Client: One arginine on my target, a sulfotransferase family protein from Roseobacteraceae, meets both an aspartate and a tryptophan of my nanobody.

The target is: MISHPHRTIFVHIPKCGGQSVEQAFLDDLGLDWGQRAPLMLGRNPSKAVGPPRLAHLSAAQYTRHHFVTDKMWDDYFTFTVVRDPVARAVSLFNHLRPVETLRAFVHDWLPAQFTRAPDDRSAKFHFVRPQVDFLAGDGGTLLPDRVFHLETLGRDWPALQNTANLGAPLPHRNRSVDGATRRDLADKDLDQIVVLYAKDFEAFGYTQDAGQPKRRLFPSFGKGA

The starting nanobody is: ELQLVESGGGLVQAGGSLTVSCAASGFNIRMKAMGWSRQAPGKERELVAYIEIDGITYYEDTVKGRFTISRDNAKNTLYLQMNSLKPEDTAMYYCARFRWGSWEPAYWGQGTQVTVSG

Predicted complex (target, then binder):
């Protein structure tokens, strides 16, 4: 998402609560969801570059494919929302339903997507890839200015509002109670999710246990740690 | 156009105080993580103070309680207030801009010299 009035770019990782964030920016502009195209929330007209939906451009794709200039990326506030990789995996299953069972999704279908070439324009791999892949530039550096965690986004929303000059509250979205939950995962299913999304657990301070992400501990400054 | 310009360095007596400033252009400092690094002669550059976008601050252990990082978003300026200065604080002080999750500066300025005489 790009909001020029807010001088803000939001890197929307699939199934990390991004639509509520986008709706808040629309609300602040007096726009409804049907009017979302000016924020780059429509379909991608290009057949050659980028994802089918512009909302899911990775941080690097914004500049690499000339959706913004390097100067615009550097000037704008750039942020993302990340999610517990276990909860995200369950949400991906409930959204995509490519197979009947959560077990077949975790052990058969999802690993098969990871063995495909990364440049496959198929929406399937891009939609399910690790969250780090949406944020990393060349050499593995994370490109956004700020990373929020979905699990604490309500608490951190005033900080986002202040930085982005965003007046609107975070909208609540009703979720269906139908579908798989974390309780439907066996220990082997959890182990497989940890293997597939190991980068996300490490980068964002998540563990395989349900709960809030661990706070990052900084080592001593200027020391070889 | 992206520029970080440090000023306010100079010679100060041990136990004295000094404030260094960094004027930023080409971006809004309220939207970026910022910090101060220093380099003494013959030593490696070290990060001494860091301020996150939300205003949370971090300090290197030897300057903690003596140095204060702050910013004036209206002036687009970063500050380092240095109190109880010691000869070992003698260094070139650099303003720096950071990306999330990295201690490596994305950009830094030309520096301003601080010299503490004993």
């Amino acid at each position: 998402m790009i909001s020029h009035p807010h001088r803000t770019i939001f890197v929307h990782i699939p199934k990390c609560g991004g639509q509520s964030v986008e709706q808040a920016f629309l609300d602040d502009l007096g726009l409804d969801w049907g009017q979302r195209a000016p924020l780059m929330l429509g379909r991608n007209p290009s057949k050659a570059v980028g994802p089918p939906r512009l909302a899911h451009l990775s941080a690097a794709q914004y500049t690499r494919h000339h959706f913004v200039t390097d100067k615009m990326w550097d000037d704008y506030f750039t942020f993302t929302v990340v999610r517990d990789p276990v909860a995200r995996a369950v949400s991906l299953f409930n959204h995509l339903r490519p197979v009947e069972t959560l077990r077949a999704f975790v052990h058969d279908w999802l690993p098969a997507q990871f063995t495909r070439a990364p440049d496959d324009r198929s929406a399937k791999f891009h939609f399910v890839r690790p969250q780090v892949d949406f944020l990393a530039g060349d050499g593995g550096t994370l490109l956004p200015d700020r990373v929020f965690h979905l699990e604490t986004l309500g608490r951190d929303w005033p900080a986002l509002q202040n930085t982005a000059n965003l007046g609107a509250p975070l909208p609540h979205r009703n979720r269906s109670v139908d579908g798989a939950t974390r309780r439907d995962l066996a220990d082997k299913d959890l182990d497989q999710i940890v293997v597939l999304y190991a980068k996300d657990f490490e980068a964002f301070g998540y563990t395989q246990d349900a709960g809030q992400p661990k706070r990052r501990l900084f080592p001593s400054f200027g020391k070889g740690a | 156009e992206l520029q970080l310009v440090e000023s306010g360095g100079g010679l100060v007596q041990a136990g004295g105080s000094l404030t260094v400033s960094c004027a930023a252009s080409g971006f809004n400092i309220r939207m970026k993580a910022m910090g101060w690094s220093r380099q003494a002669p013959g030593k490696e550059r070290e990060l001494v103070a860091y301020i996150e976008i939300d205003g949370i601050t971090y300090y290197e252990d030897t300057v903690k309680g003596r140095f204060t990082i702050s910013r004036d978003n209206a002036k687009n300026t970063l500050y380092l207030q240095m109190n109880s200065l010691k000869p070992e604080d003698t260094a070139m002080y650099y303003c720096a801009r950071f990306r999330w999750g990295s201690w490596e500066p994305a950009y830094w300025g030309q520096g301003t010299q601080v010299t503490v005489s004993g």

Consultant: That is target R146, beside binder D54 and W100, numbering each chain sequentially rather than by an antibody scheme. All structures and outcomes here are computed, not measured. Each mutant is compared with the parent, the best design so far.

Client: What does D54Y do in CDR2?

Consultant: Predicted affinity is far lower. Tyrosine cannot keep the aspartate's salt bridge to target R146, which is a plausible cause, though the mutant has no reliable pose to inspect.

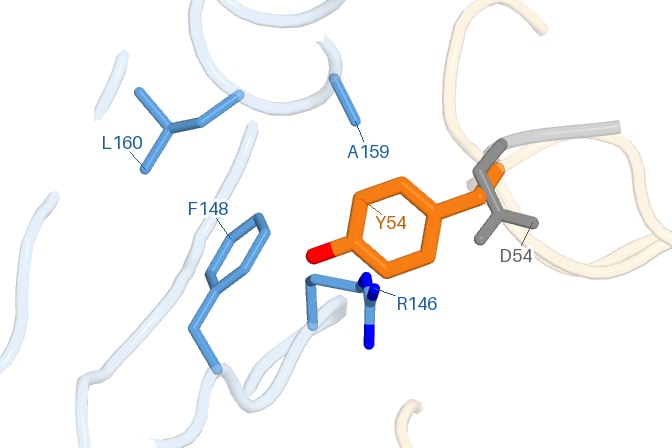
D54Y is overlaid on the parent's pose near target R146 and F148, with the old side chain gray, the new orange and target residues blue. Each close-up shows one of several predicted models, with close polar atoms joined by dashes; the discussion ignores those that don't recur across predictions.

Client: And W100F in CDR3?

Consultant: It lowers predicted affinity. The tryptophan lies against target L142, R146, V147, F204 and R216. A smaller ring probably covers less of this largely hydrophobic patch, but its placement is uncertain.

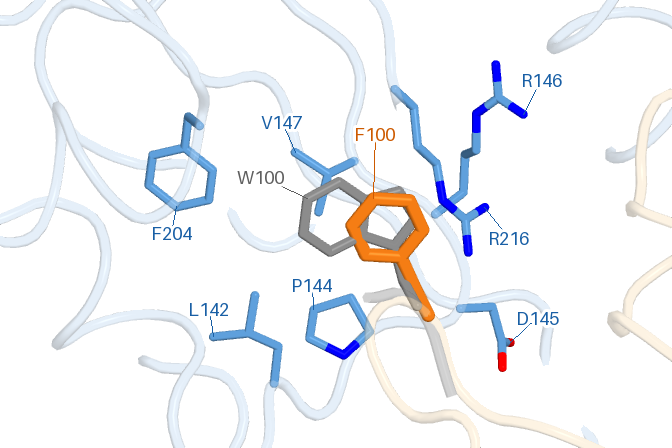
W100F is shown with target L142, R146, V147 and F204.

Client: How about R30T/Y59L/R97T?

Consultant: Predicted affinity is lower. In CDR1, R30 gives up hydrogen bonds to the backbone of target N162 and T163. In CDR3, R97 loses its salt bridge and hydrogen bond to target D74. Position 59 only grazes the target either way. Threonine seems too short to replace these arginines, even with binder R99 now pairing with D74, but no substitution is isolated.

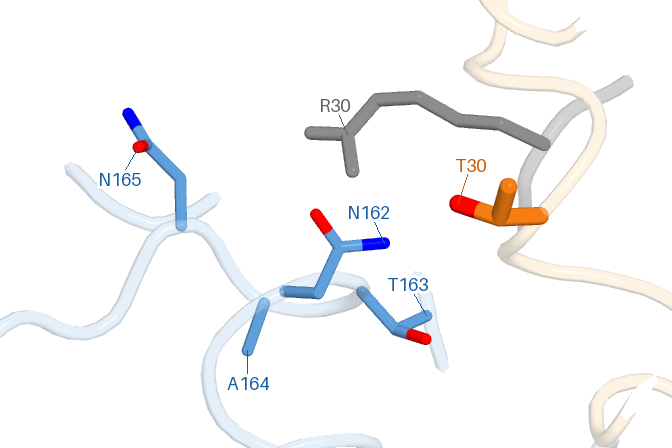
R30T is shown beside target N162, T163 and N165.

Client: What happens with M31Y/R99F/S102Y?

Consultant: This mutant has lower predicted affinity, despite new contacts. Y31 keeps methionine's packing with target F77 and T163 and adds D75 and Y76, while both new CDR3 rings reach target T141. However, binder K32 loses its hydrogen bond to target Y76, and binder I53 leaves target D145. The added bulk may disturb more valuable interactions.

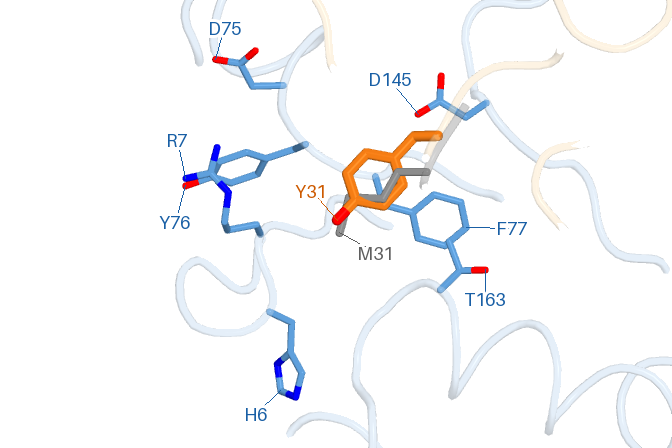
M31Y is shown among target D75, Y76, F77 and T163.

Client: And M31L/Y58L/W100I?

Consultant: Much lower affinity is predicted, with no dependable pose. The substitutions remove the Y58 ring from target F218 and the tryptophan from its hydrophobic patch. Aliphatic side chains may replace those broad faces poorly, though M31L could contribute too.

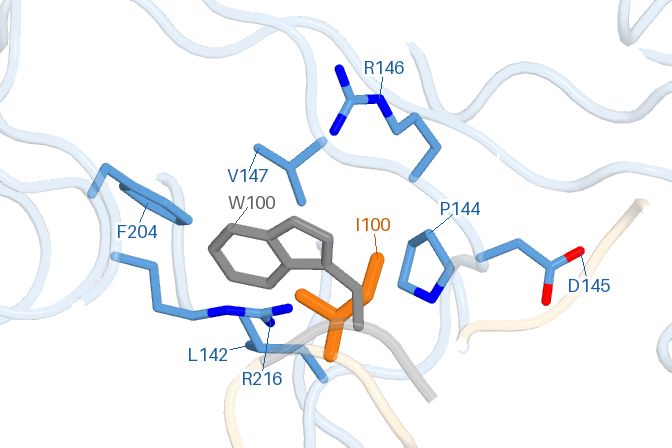
W100I is shown with target L142, V147 and F204.

Client: What about K32V in CDR1?

Consultant: Predicted affinity drops steeply. The lysine forms a salt bridge with target D145 and hydrogen bonds to the backbone of D74 and Y76. Valine can do neither, which likely explains the drop, although the mutant cannot be placed with confidence.

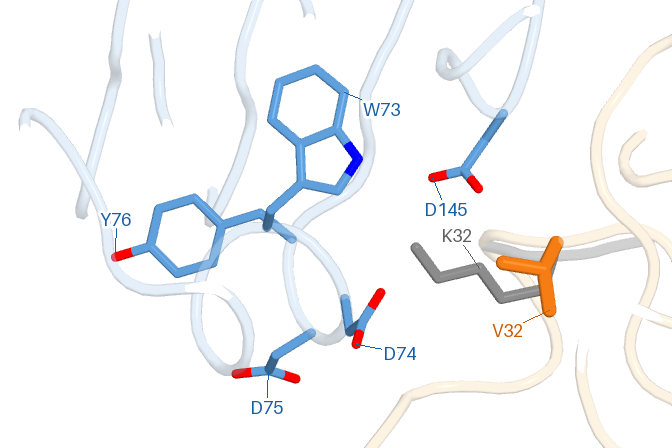
K32V is overlaid on the parent's pose near target D74, Y76 and D145.

Client: And F27E, in the same loop?

Consultant: Far lower predicted affinity, and an uncertain pose. F27 only brushes target D74 and D75, so lost contacts do not explain it. Glutamate might be repelled by those aspartates, or the ring might support the shape of CDR1.

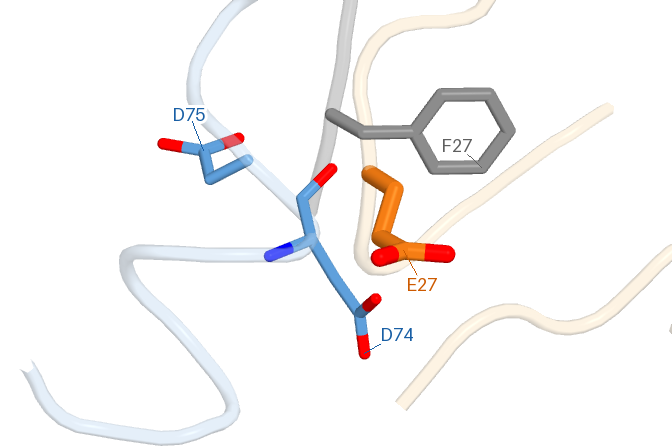
F27E is shown near target D74 and D75.

Client: What does M31R do?

Consultant: Predicted affinity is far higher, and this mutant becomes the parent. Arginine retains the packing against target F77 and T163, and adds hydrogen bonds to T8 and the backbone of H6, R7 and T163. Its long stem apparently does methionine's job while its tip donates several hydrogen bonds, a combination neither tyrosine nor leucine offers. Binder L2, I53 and R99 also gain packing.

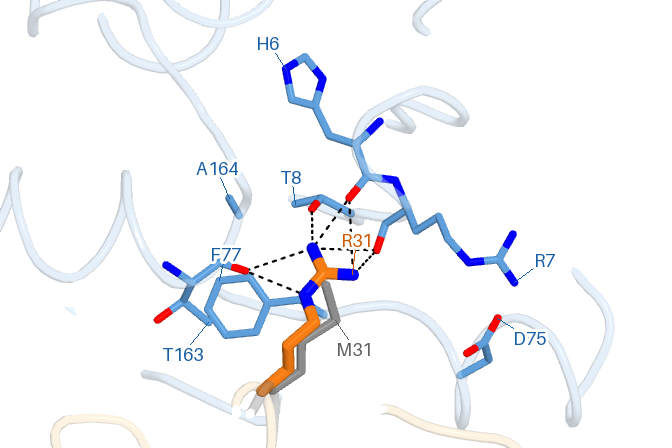
M31R is shown with target H6, R7, T8, F77 and T163.

Client: How does I53P fare in CDR2?

Consultant: It gives much lower predicted affinity. Isoleucine rests against target D145, R146 and T163, whereas proline hardly reaches D145 and T163. Proline's constrained backbone may also distort the loop.

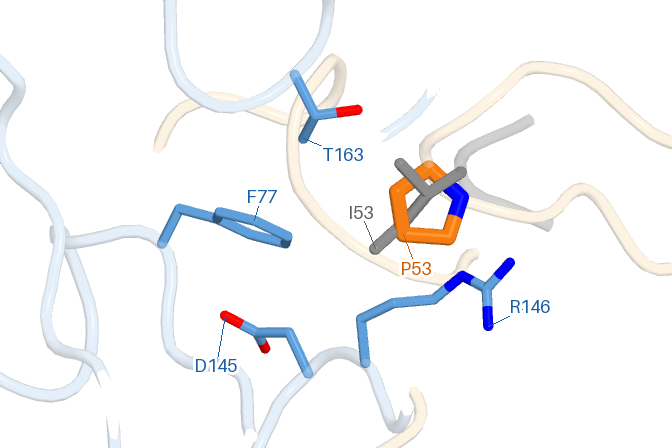
I53P is shown beside target D145, R146 and T163.

Client: And I53Y?

Consultant: Predicted affinity is lower. The ring reaches target F77 and F148, but the binder shifts. Its D54 loses the salt bridge to target R146, and its R31 loses the hydrogen bond to target T163. Tyrosine seems too large to fit without displacing its neighbours.

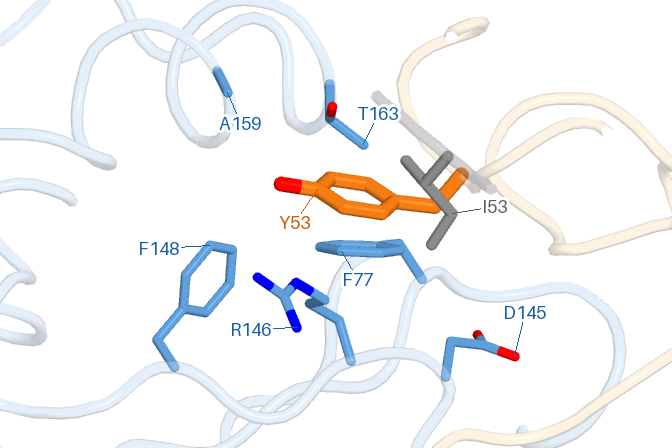
I53Y is shown among target F77, R146, F148 and T163.

Client: What about E52D, next door?

Consultant: Predicted affinity is higher, so E52D joins M31R in the parent. The contacts do not explain this: glutamate's salt bridge to target R216 disappears, and the shorter aspartate merely skims target F218.

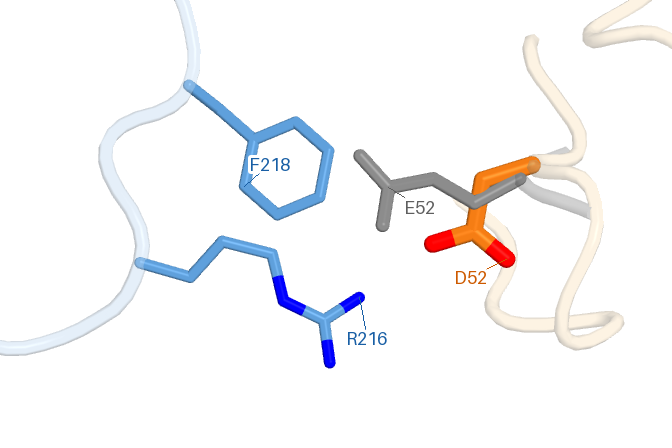
E52D is shown with target R216 and F218.

Client: And G26Y/I53T/W103Y?

Consultant: Together they lower predicted affinity. Y26 makes little contact. T53 hydrogen-bonds through its backbone to target T163, but no longer packs against it or R146. In CDR3, position 103 trades target S220 and F221 for F218 and P219, and binder R97 switches its salt bridge from target D74 to D145. Any of these could be responsible.

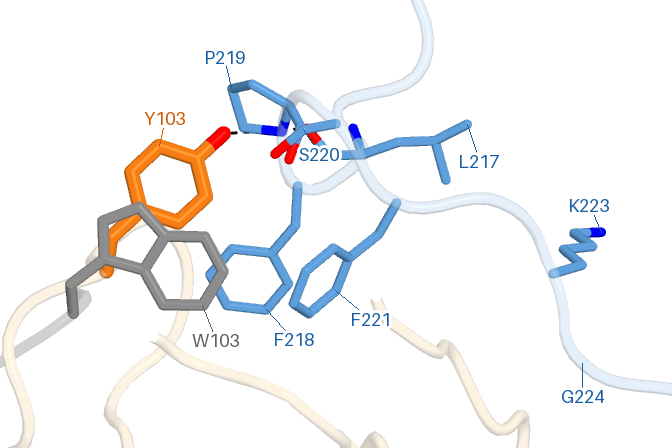
W103Y is shown along target F218, P219, S220 and F221.

Client: What does W100F do in this parent?

Consultant: Here predicted affinity is far lower. Phenylalanine still touches target L142 and V147, but loses R146, F204 and a backbone-to-backbone hydrogen bond with P144. Both W100F mutants suggest that it takes tryptophan's larger ring system to span this patch.

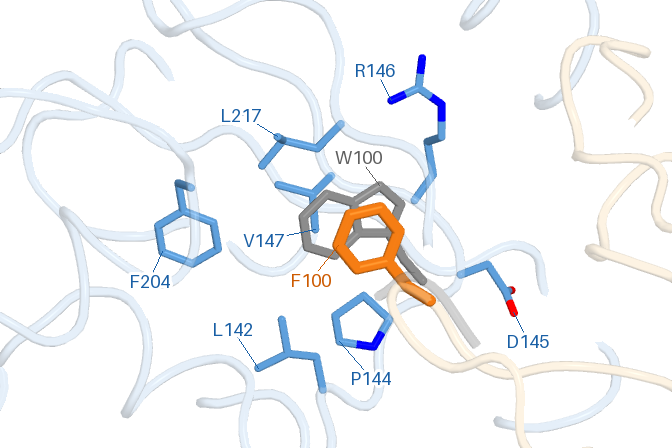
W100F is shown with target L142, P144, R146, V147 and F204.

Client: How about I29V/I53V/I56V?

Consultant: Higher affinity is predicted, and all three enter the parent. V53 keeps target D145 and T163 and packs against F77 instead of R146, while V29 and V56 make no lasting target contact. A compact, branched hydrophobe may suit position 53, but the gain belongs to the set.

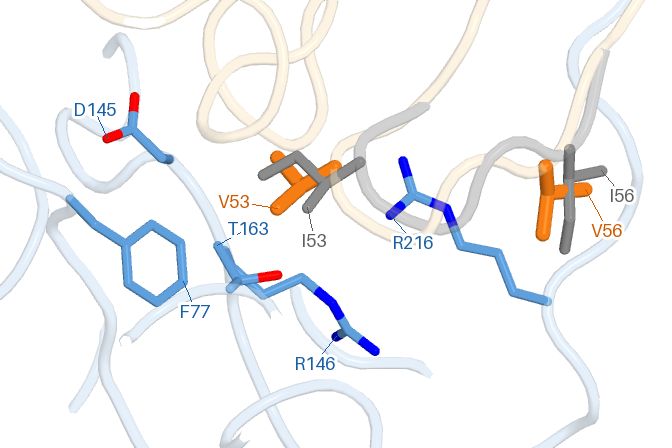
I53V and I56V are shown with target F77, D145, T163 and R216.

Client: And R99G in CDR3?

Consultant: Predicted affinity comes out lower. Arginine leans on target L143, and glycine has no side chain to do so. It may also loosen the loop carrying W100.

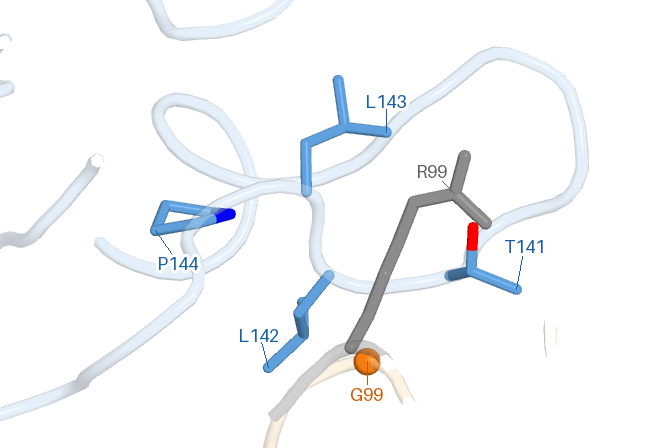
R99G is shown near target T141, L142 and L143.

Client: Which design is best overall?

Consultant: The one carrying I29V/M31R/E52D/I53V/I56V, with far higher predicted affinity than the start and a confidently modelled interface.

Its sequence is: ELQLVESGGGLVQAGGSLTVSCAASGFNVRRKAMGWSRQAPGKERELVAYIDVDGVTYYEDTVKGRFTISRDNAKNTLYLQMNSLKPEDTAMYYCARFRWGSWEPAYWGQGTQVTVSG

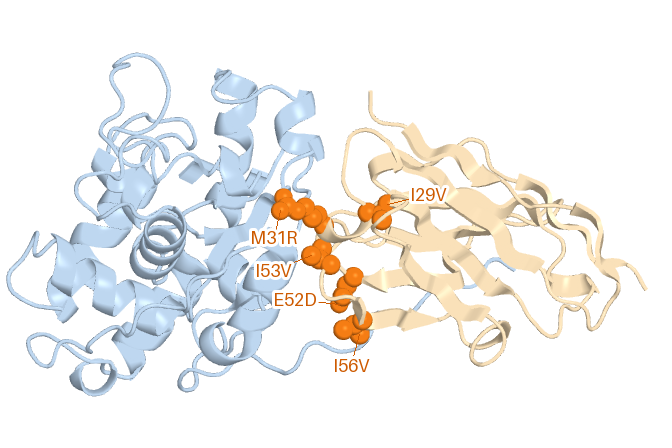
The final complex shows the target in pale blue and the binder in pale orange, with side chains that differ from the start as orange spheres.

Client: So what does this target want from a binder?

Consultant: The predictions favor long, basic side chains in CDR1 that hydrogen-bond to the target's backbone: arginine at 31, lysine at 32, which also pairs with target D145, and probably arginine at 30. They favor tryptophan at 100 across the hydrophobic patch, aspartate at 54 facing target R146, and aspartate over glutamate at 52. Combined substitutions point, less firmly, to a small branched hydrophobe at 53 and arginine at 97 against target D74.

They argue against proline or a large ring at 53, smaller side chains at 100, glycine at 99 and glutamate at 27. Extra contacts appear to be a poor trade when they cost the polar bonds made by binder R31, K32 and D54.